A methionine sits among the prolines of one helical stretch of ribosomal protein uL1 from Hyperthermus butylicus, offering a flexible, greasy side chain on a surface edged with arginines. That surface is the target for a 91-residue helical minibinder and a ranked series of its variants. Nothing here comes from an assay: the structures and every effect on binding are a model's predictions.

Target sequence: MSFVPREAVEQAVKEALEISPKRNFKQSVDLIVVLRDIDLRSPQGRIREVVILPHPPKKHVRICVAADGDMAVKAKEVADRVLTREELQGLVGNRKAAKKIAEFCDWVIVKADLMPLVGRTLAPALGPRGKVPIPVPPNANIAEIVKTYRSAVMLRAKDQPQVMCRVGTEDMPVNEIVDNIFKVLSTLEGKLPNARHNIAKVIVKLTMGPPVEVKLR

Starting binder: SNLSNDEIFWILVFTLAEFVRDDEIEELYREMLKLIDESDEDPLDLAAKLYRRFNLSEDEQEEFANRVRKFFRRVGISDEETERIIRNLRQ

Folding the sequences together gives this model.
């Protein structure tokens, strides 16, 4: 990205970390990319991408696996929660339990033959939270998939012409946060018709901190 | 891969939900659960009825198809079968 200098991104990250008030909790570092001349109803404006960050933020991402058989056994070694067929069957008609699961799980990986049961039990709770179950084949390497999603963020344009995602935490090296930012920007470049034109602003902020604009070339 | 029509139905429904306003998504899923509980129809026929109700624009139909292709490839549905399913939704 020639119009987004690495030094400018690095300076914005450093400034965001410096000027944000200190809190008693670890703050996330958020990237906000403001778009222009994009129709949100068009395929180019309906941005929804899973992005695997090169440096996972130092905040735990909770991975849930809906599985049975061998996949469930392997998933129990690595996932935060395993939802067996029997557990899912027990959720039928239990909206409060489904809501708790949907709040807990950042990602839901589903052995493909359990998709109907996940749909019946969790979809109404997952949907409003923007969480789409991810089907995998029965012979998938579940441990590798779980490891991959620990570094995953969702890049989505919503009601406004902008995307926002977590690209780090305040306790990460600046260079790692910058690497993650460029991973997101390169993903956006691949989706946008003209990234140099369509990207109006690049903003870095901590959760409770003021925004810092990256100086574009 | 040999996914059942019910498994395919839910992949299609999850994909279609991405085209619904955020405040309508829960209602969509609740309606789908009622349709499944009240109907003896083949799940793919139910999916086609739902798809037509959304009245997607031409651009939206193409984006939906691309997302379906991505999901179906992940779970091993052939490109030929994928295109047949998409074509049947559009009838």
């Amino acid at each position: 990205m020639s119009f987004v200098p690495r030094e400018a991104v690095e300076q914005a990250v450093k400034e965001a970390l410096e000027i944000s008030p200190k809190r008693n909790f670890k703050q996330s570092v958020d990237l906000i990319v403001v778009l222009r001349d994009i129709d949100l109803r068009s395929p180019q404006g309906r941005i929804r991408e899973v992005v695997i960050l090169p440096h996972p933020p130092k905040k735990h991402v909770r991975i849930c696996v809906a599985a049975d058989g061998d996949m469930a056994v392997k998933a129990k070694e690595v996932a935060d929660r395993v939802l067996t067929r029997e557990e899912l069957q027990g959720l039928v008609g239990n909206r409060k339990a489904a809501k708790k699961i949907a709040e807990f799980c950042d990602w839901v990986i589903v052995k493909a033959d359990l998709m109907p049961l996940v749909g019946r039990t969790l979809a109404p709770a997952l949907g409003p939270r923007g969480k789409v179950p991810i089907p995998v084949p029965p012979n998938a390497n579940i441990a590798e998939i779980v490891k991959t999603y620990r570094s995953a963020v969702m890049l989505r344009a919503k009601d406004q012409p902008q995307v926002m995602c977590r690209v780090g935490t305040e306790d990460m090296p600046v260079n790692e946060i910058v690497d993650n930012i460029f991973k997101v920007l390169s993903t956006l470049e691949g989706k946008l018709p003209n990234a140099r034109h369509n990207i109006a602003k690049v903003i870095v902020k901590l959760t409770m901190g003021p925004p810092v604009e990256v100086k574009l070339r | 891969s040999n996914l059942s029509n019910d498994e395919i139905f839910w992949i299609l429904v999850f994909t279609l939900a991405e085209f619904v306003r955020d405040d309508e998504i829960e209602e969509l899923y609740r309606e789908m659960l009622k349709l499944i509980d009240e109907s003896d129809e083949d799940p793919l026929d139910l999916a086609a009825k739902l798809y037509r109700r959304f009245n997607l624009s031409e651009d939206e139909q193409e984006e939906f198809a691309n997302r379906v292709r991505k999901f179906f490839r992940r779970v091993g549905i052939s490109d030929e079968e994928t295109e047949r399913i998409i074509r049947n939704l559009r009838q």

The binder's helix 1 lays W10 and F14 against that methionine, the target's M115. Helix 2 runs past the target's A123 and P124, and helix 4 reaches the strand carrying its P135 and V136. Each step applies replacements to the running best, initially the starting binder.

Step 1 is R30E+V75Y. In helix 2, R30 touches the target's P124 and like-charged R95; in helix 4, V75 rests on its P135 and V136. Applied to this binder, the pair is predicted to be neutral for binding. E30 makes no lasting contact, while Y75 reaches the target's A112, P137 and P138 and hydrogen-bonds to its V136 backbone. The binder shifts and loses E18's salt bridge to target R48, so gains may cancel losses.

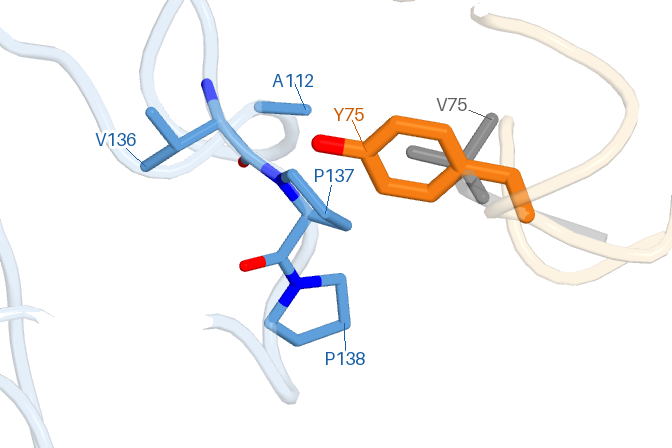
V75Y near target A112, V136, P137 and P138, with the old binder overlaid on the new pose, the old side chain gray, the new one orange and target residues blue. In every panel, a dashed line is a polar contact in that particular model; only those that persist from model to model count as bonds in the text.

Step 2, Y29H, changes a helix 2 tyrosine lying on the target's A123 and P124. The variant is a worse predicted binder than the running best. Histidine keeps only A123, and its smaller, more polar ring may be a poor partner for this nonpolar patch.

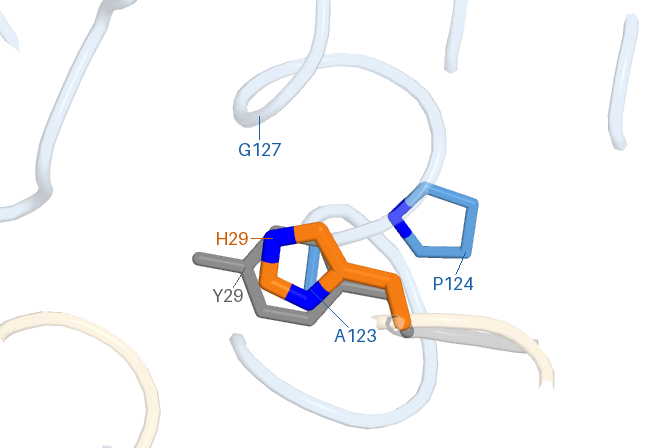
Y29H beside target A123, P124 and G127.

Step 3, Y29S+R30Q, replaces that same tyrosine and the arginine next to target R95. Checked computationally, it looks like a wash. S29 only grazes the patch, Q30 has no regular partner, and the binder shifts. Relief of charge repulsion may offset the lost packing, but the pair does not separate those effects.

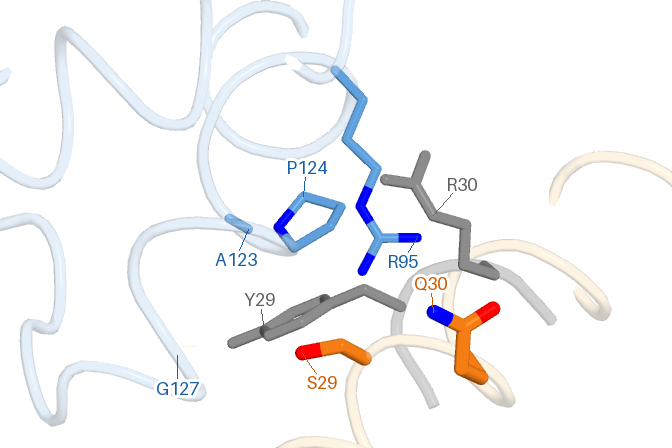
Y29S+R30Q with target R95, A123, P124 and G127.

Step 4, F19W, enlarges a helix 1 ring that leans on the target's R46. The replacement is predicted to have little effect on binding. Tryptophan leans on the same arginine, suggesting that either aromatic face serves.

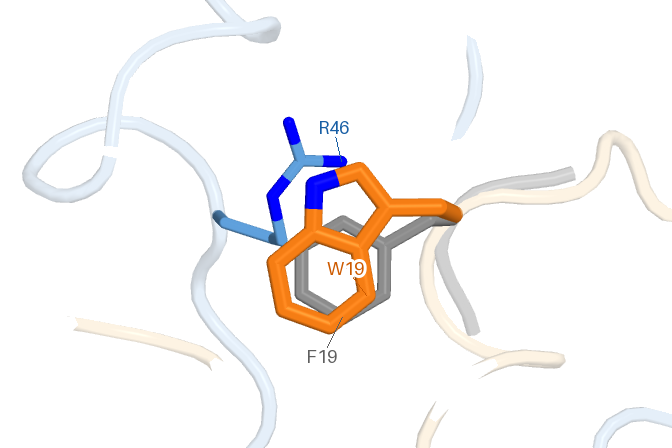
F19W next to target R46.

Step 5, F19V, swaps that ring for a small branched side chain. Against this target, the variant is modelled as a worse binder than the running best. Packing against target R46 gives way to a backbone hydrogen bond, and the binder's E18 loses target R48. Valine probably lacks the broad surface that both aromatics offer.

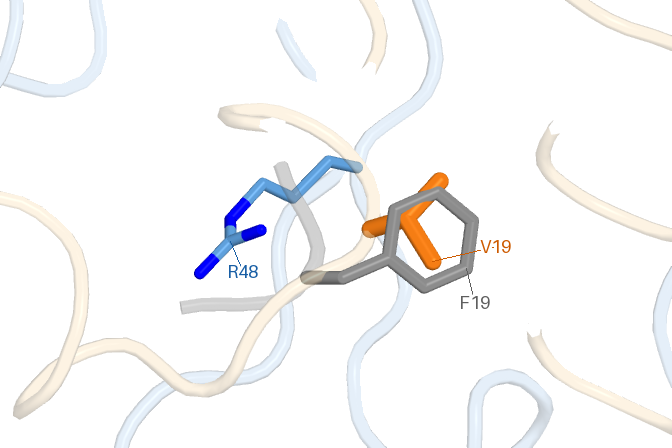
F19V near target R48, with the old binder overlaid on the new pose.

Step 6, R74F, changes a helix 4 arginine touching the target's I134. In the model, it looks like a draw. Phenylalanine keeps I134 and adds target V136, a reasonable hydrophobic match that brings no clear benefit here.

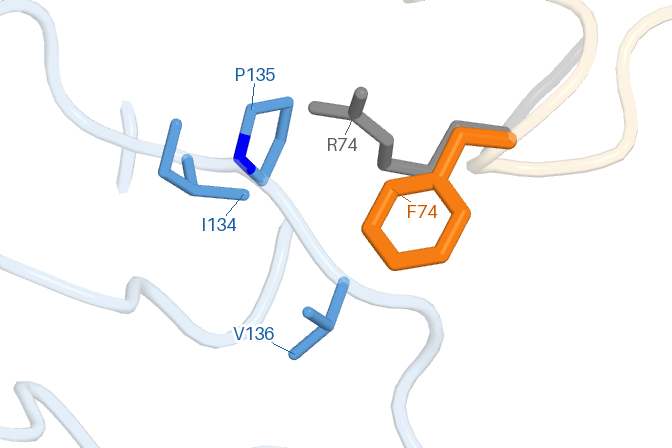
R74F along target I134, P135 and V136.

Step 7, D6E, lengthens a helix 1 acid that sits against the target's P116. This replacement is predicted to benefit binding, and it is carried forward. E6 keeps the proline and forms a salt bridge with target R120, probably because the extra methylene brings its charge within reach.

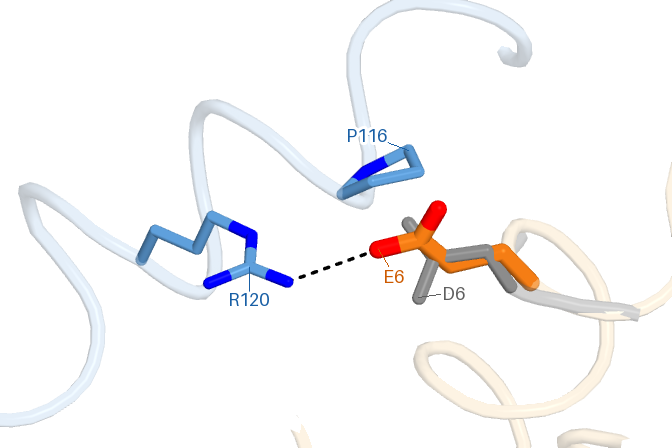
D6E with target P116 and R120.

Step 8 is E26W+E63N. In helix 2, E26 touches the target's P124; in helix 4, E63 pairs with its K191. The variant is a far worse predicted binder than the running best. The model cannot place it reliably, so contacts offer no explanation. Added bulk and the loss of two acids facing a basic surface are both possible causes.

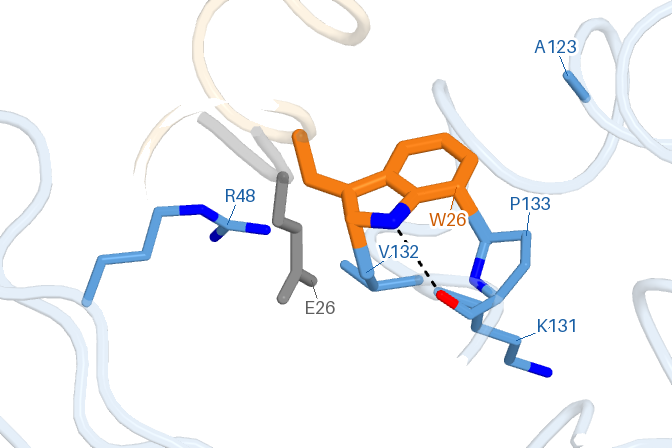
E26W with target R48, A123, K131, V132 and P133, the old binder overlaid on the new pose.

Step 9, D37E+R74F, lengthens the helix 2 acid paired with target R120 and again replaces the arginine beside target I134. Checked in silico, it looks like a downgrade. F74 meets the target's P135 and V136, but E37 disengages and the binder's E6 also loses R120. Since R74F alone was neutral earlier, suspicion falls on D37E and the broken salt bridges.

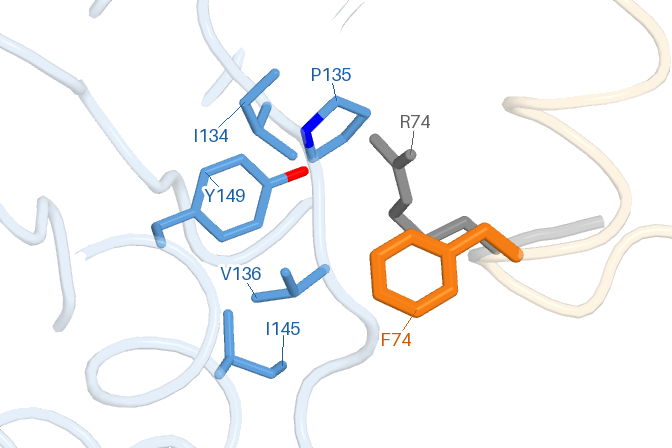
R74F among target I134, P135, V136, I145 and Y149.

Step 10 is D22E+D59E. In helix 2, D22 bridges the target's R156 and K158; in helix 4, D59 touches its P43. Together they are predicted to be neutral for binding. E22 holds only K158, while E59 keeps P43 and adds a hydrogen bond to target Q44, possibly an even trade.

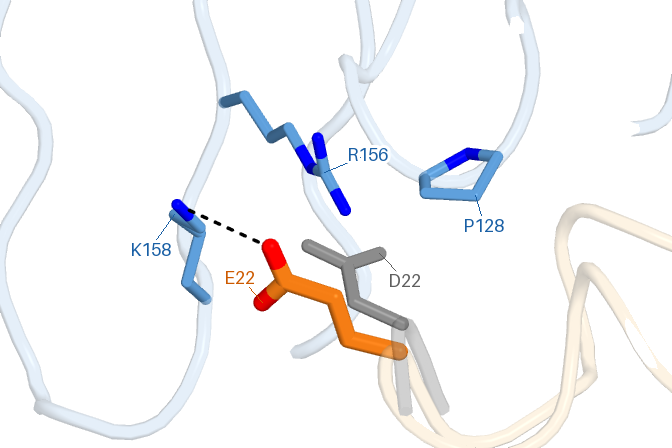
D22E near target P128, R156 and K158.

Step 11, E18Q, neutralizes a helix 1 glutamate that touches the target's V132 and forms a salt bridge with its R48. The variant is a better predicted binder and becomes the running best. Glutamine touches both residues without the salt bridge. The contacts do not explain the gain, though an amide may be cheaper to shield from water than a charge.

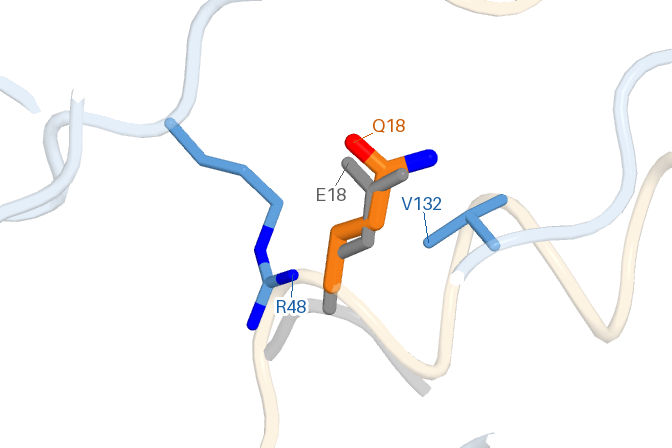
E18Q beside target R48 and V132.

Step 12 tries D22E alone, at a point where D22 pairs only with target R156. By computation, it looks like a slight downgrade. E22 reaches both R156 and K158, but the binder's I25, E26 and R30 each give up some packing. The longer acid may nudge helix 2 out of its seat.

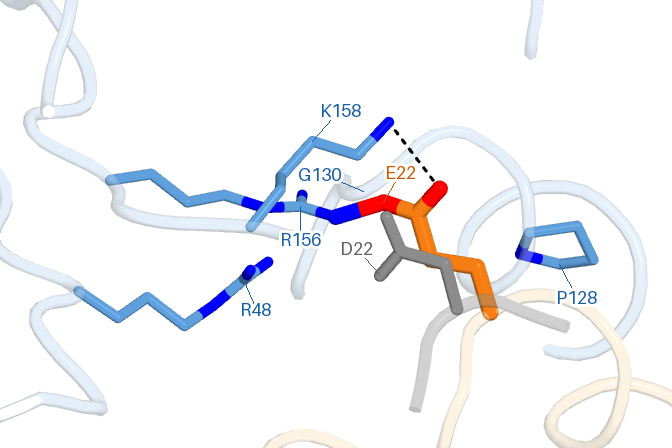
D22E with target R48, P128, G130, R156 and K158.

Step 13 is F14Y+F71L. In helix 1, F14 nestles among the target's M115, G119, A123 and P133; in helix 4, F71 covers its V132 and P135. The pair is predicted to be detrimental to binding. Y14 keeps its neighbors and hydrogen-bonds to the M115 and G119 backbone, while L71 retains only P135. Burying a hydroxyl may cost more than those bonds repay, although either replacement could be responsible.

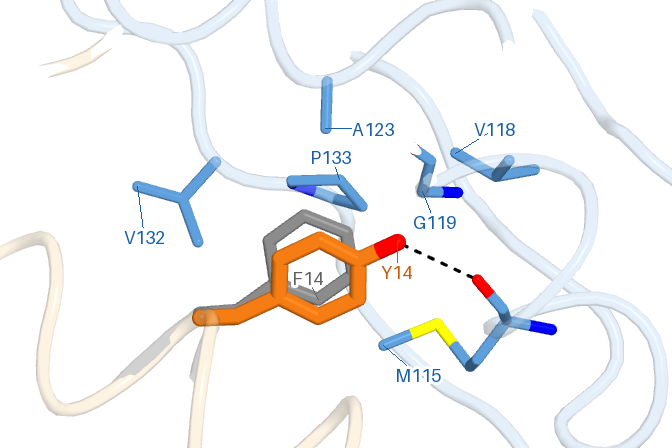
F14Y among target M115, V118, G119, A123, V132 and P133.

Step 14, E26D+N66R, shortens the glutamate on target P124 and changes a helix 4 asparagine with no regular partner. The variant is expected to bind far worse than the running best. D26 merely brushes the target's P124 and P128, and R66 pairs with its E49 but approaches its positive K191. Lost packing and repulsion may both contribute.

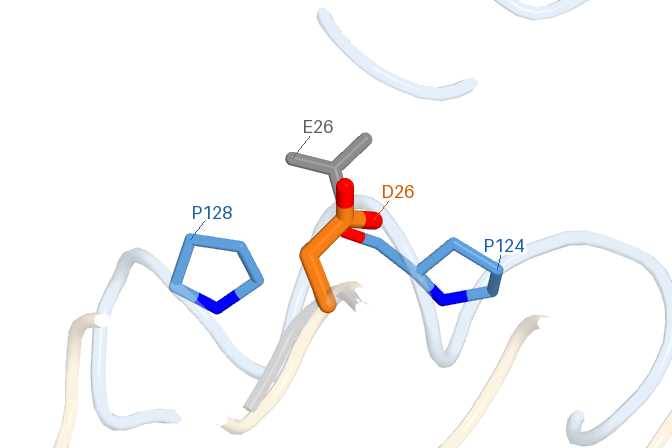
E26D beside target P124 and P128.

Step 15, E7R, reverses a helix 1 charge lying against the target's A112, D113 and P116. Checked in the model, it looks like a large downgrade. R7 still touches D113 and P116 but comes close to target R85. Repulsion plausibly drives the accompanying shift, in which the binder's Q18 and F19 lose their packing.

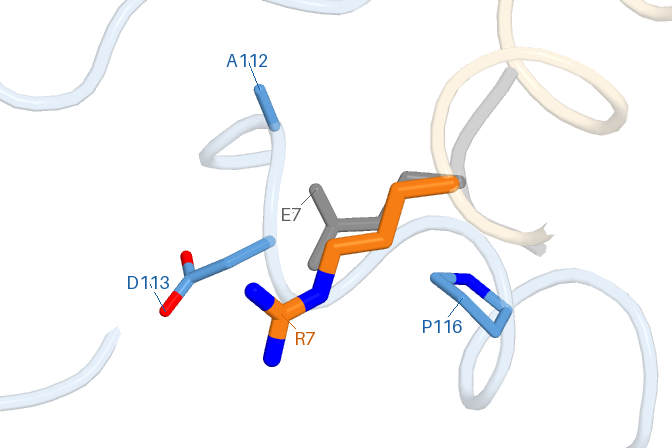
E7R with target A112, D113 and P116.

Step 16 is F71T+R74F, both in helix 4. F71 covers the target's V132 and P135, and R74 now lies along its I134, P135 and V136. The combination is predicted to improve binding, and both are kept. T71 holds P135, F74 settles on target V136 and P137, and the binder's I11 gains target M115. A smaller residue at 71 may let the new ring sit better, but F71T is never tested alone.

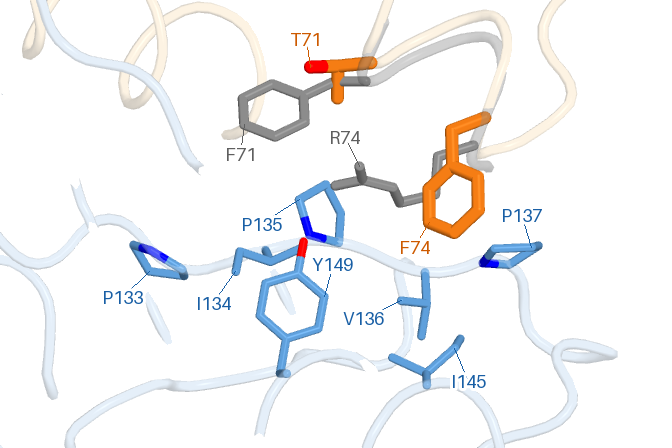
F71T+R74F along target P133 through P137, with I145 and Y149.

Step 17 tries D59E alone, lengthening the acid on target P43. The variant is predicted to bind about as well as the running best. E59 touches the same proline, so the extra length apparently adds little.

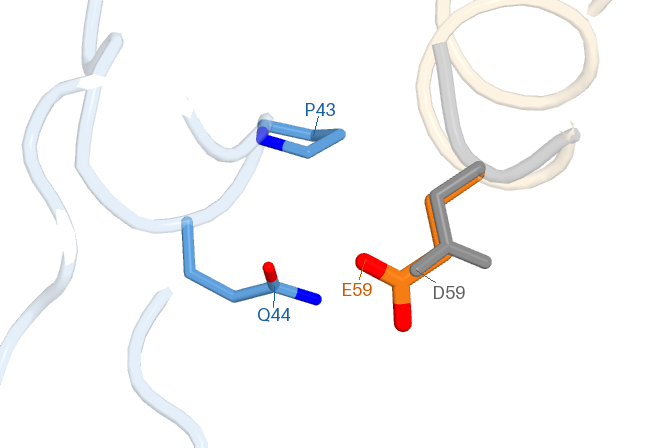
D59E beside target P43 and Q44.

Step 18, V20I+D59E, repeats that replacement and enlarges a binder loop valine with no lasting target contact. Computationally, it looks like a wash. I20 remains unengaged, while E59 keeps target P43 and hydrogen-bonds to Q44. That bond may be worth little where water can compete for it.

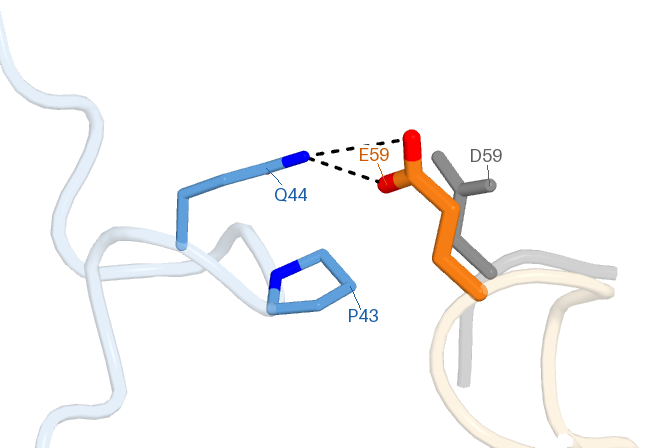
D59E, from V20I+D59E, with target P43 and Q44.

Step 19, R21D, reverses the charge of a binder loop residue without a stable target partner. It is predicted to be slightly beneficial for binding and is carried forward. D21 has no stable partner either, so direct contacts do not explain the result. Longer-range attraction to the basic surface is one possibility.

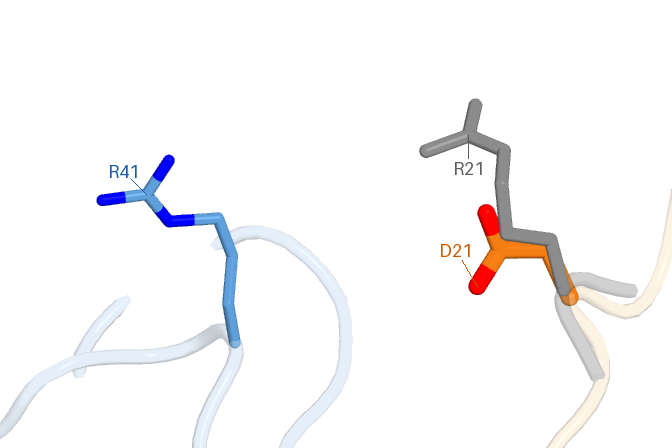
R21D near target R41.

The overall best carries D6E+E18Q+R21D+F71T+R74F. It is predicted to bind far better than the start, with a confidently modelled interface.

Final binder: SNLSNEEIFWILVFTLAQFVDDDEIEELYREMLKLIDESDEDPLDLAAKLYRRFNLSEDEQEEFANRVRKTFRFVGISDEETERIIRNLRQ

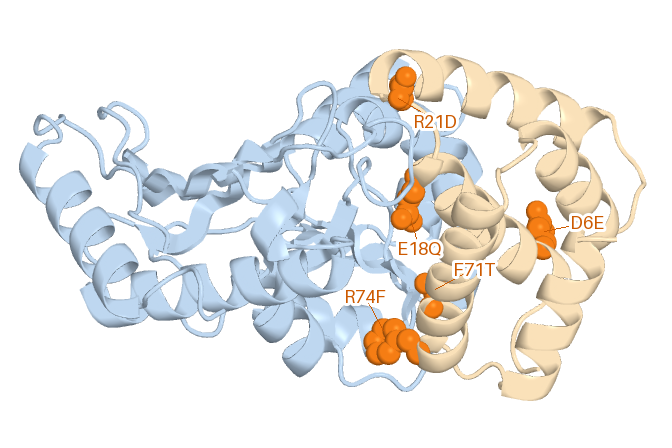
The whole final complex, with the target pale blue, the binder pale orange and side chains that differ from the start as orange spheres.

For this target, the predictions favor a nonpolar center: the binder's W10, I11 and F14 around target M115, and Y29 on target A123 and P124. An aromatic at binder position 19 fares better than valine. Along the target's P135 to P137, the favored arrangement combines a small T71 with an aromatic F74, beside V75.

Around that center, the predictions mostly favor acids of suitable length in the binder: glutamate at 6, 7 and probably 26, and aspartate at 21 and 22 by slight margins, and probably at 37. Position 18 prefers neutral glutamine. Individual salt bridges are an uncertain guide, since even those from E6 and D37 to target R120 are absent from the final model.

The predictions argue against arginine at binder position 7, valine at 19 and histidine at 29, and against the pairs F14Y+F71L, E26W+E63N and E26D+N66R. They favor keeping the helices seated on the target's prolines over adding a polar bond at the expense of that packing.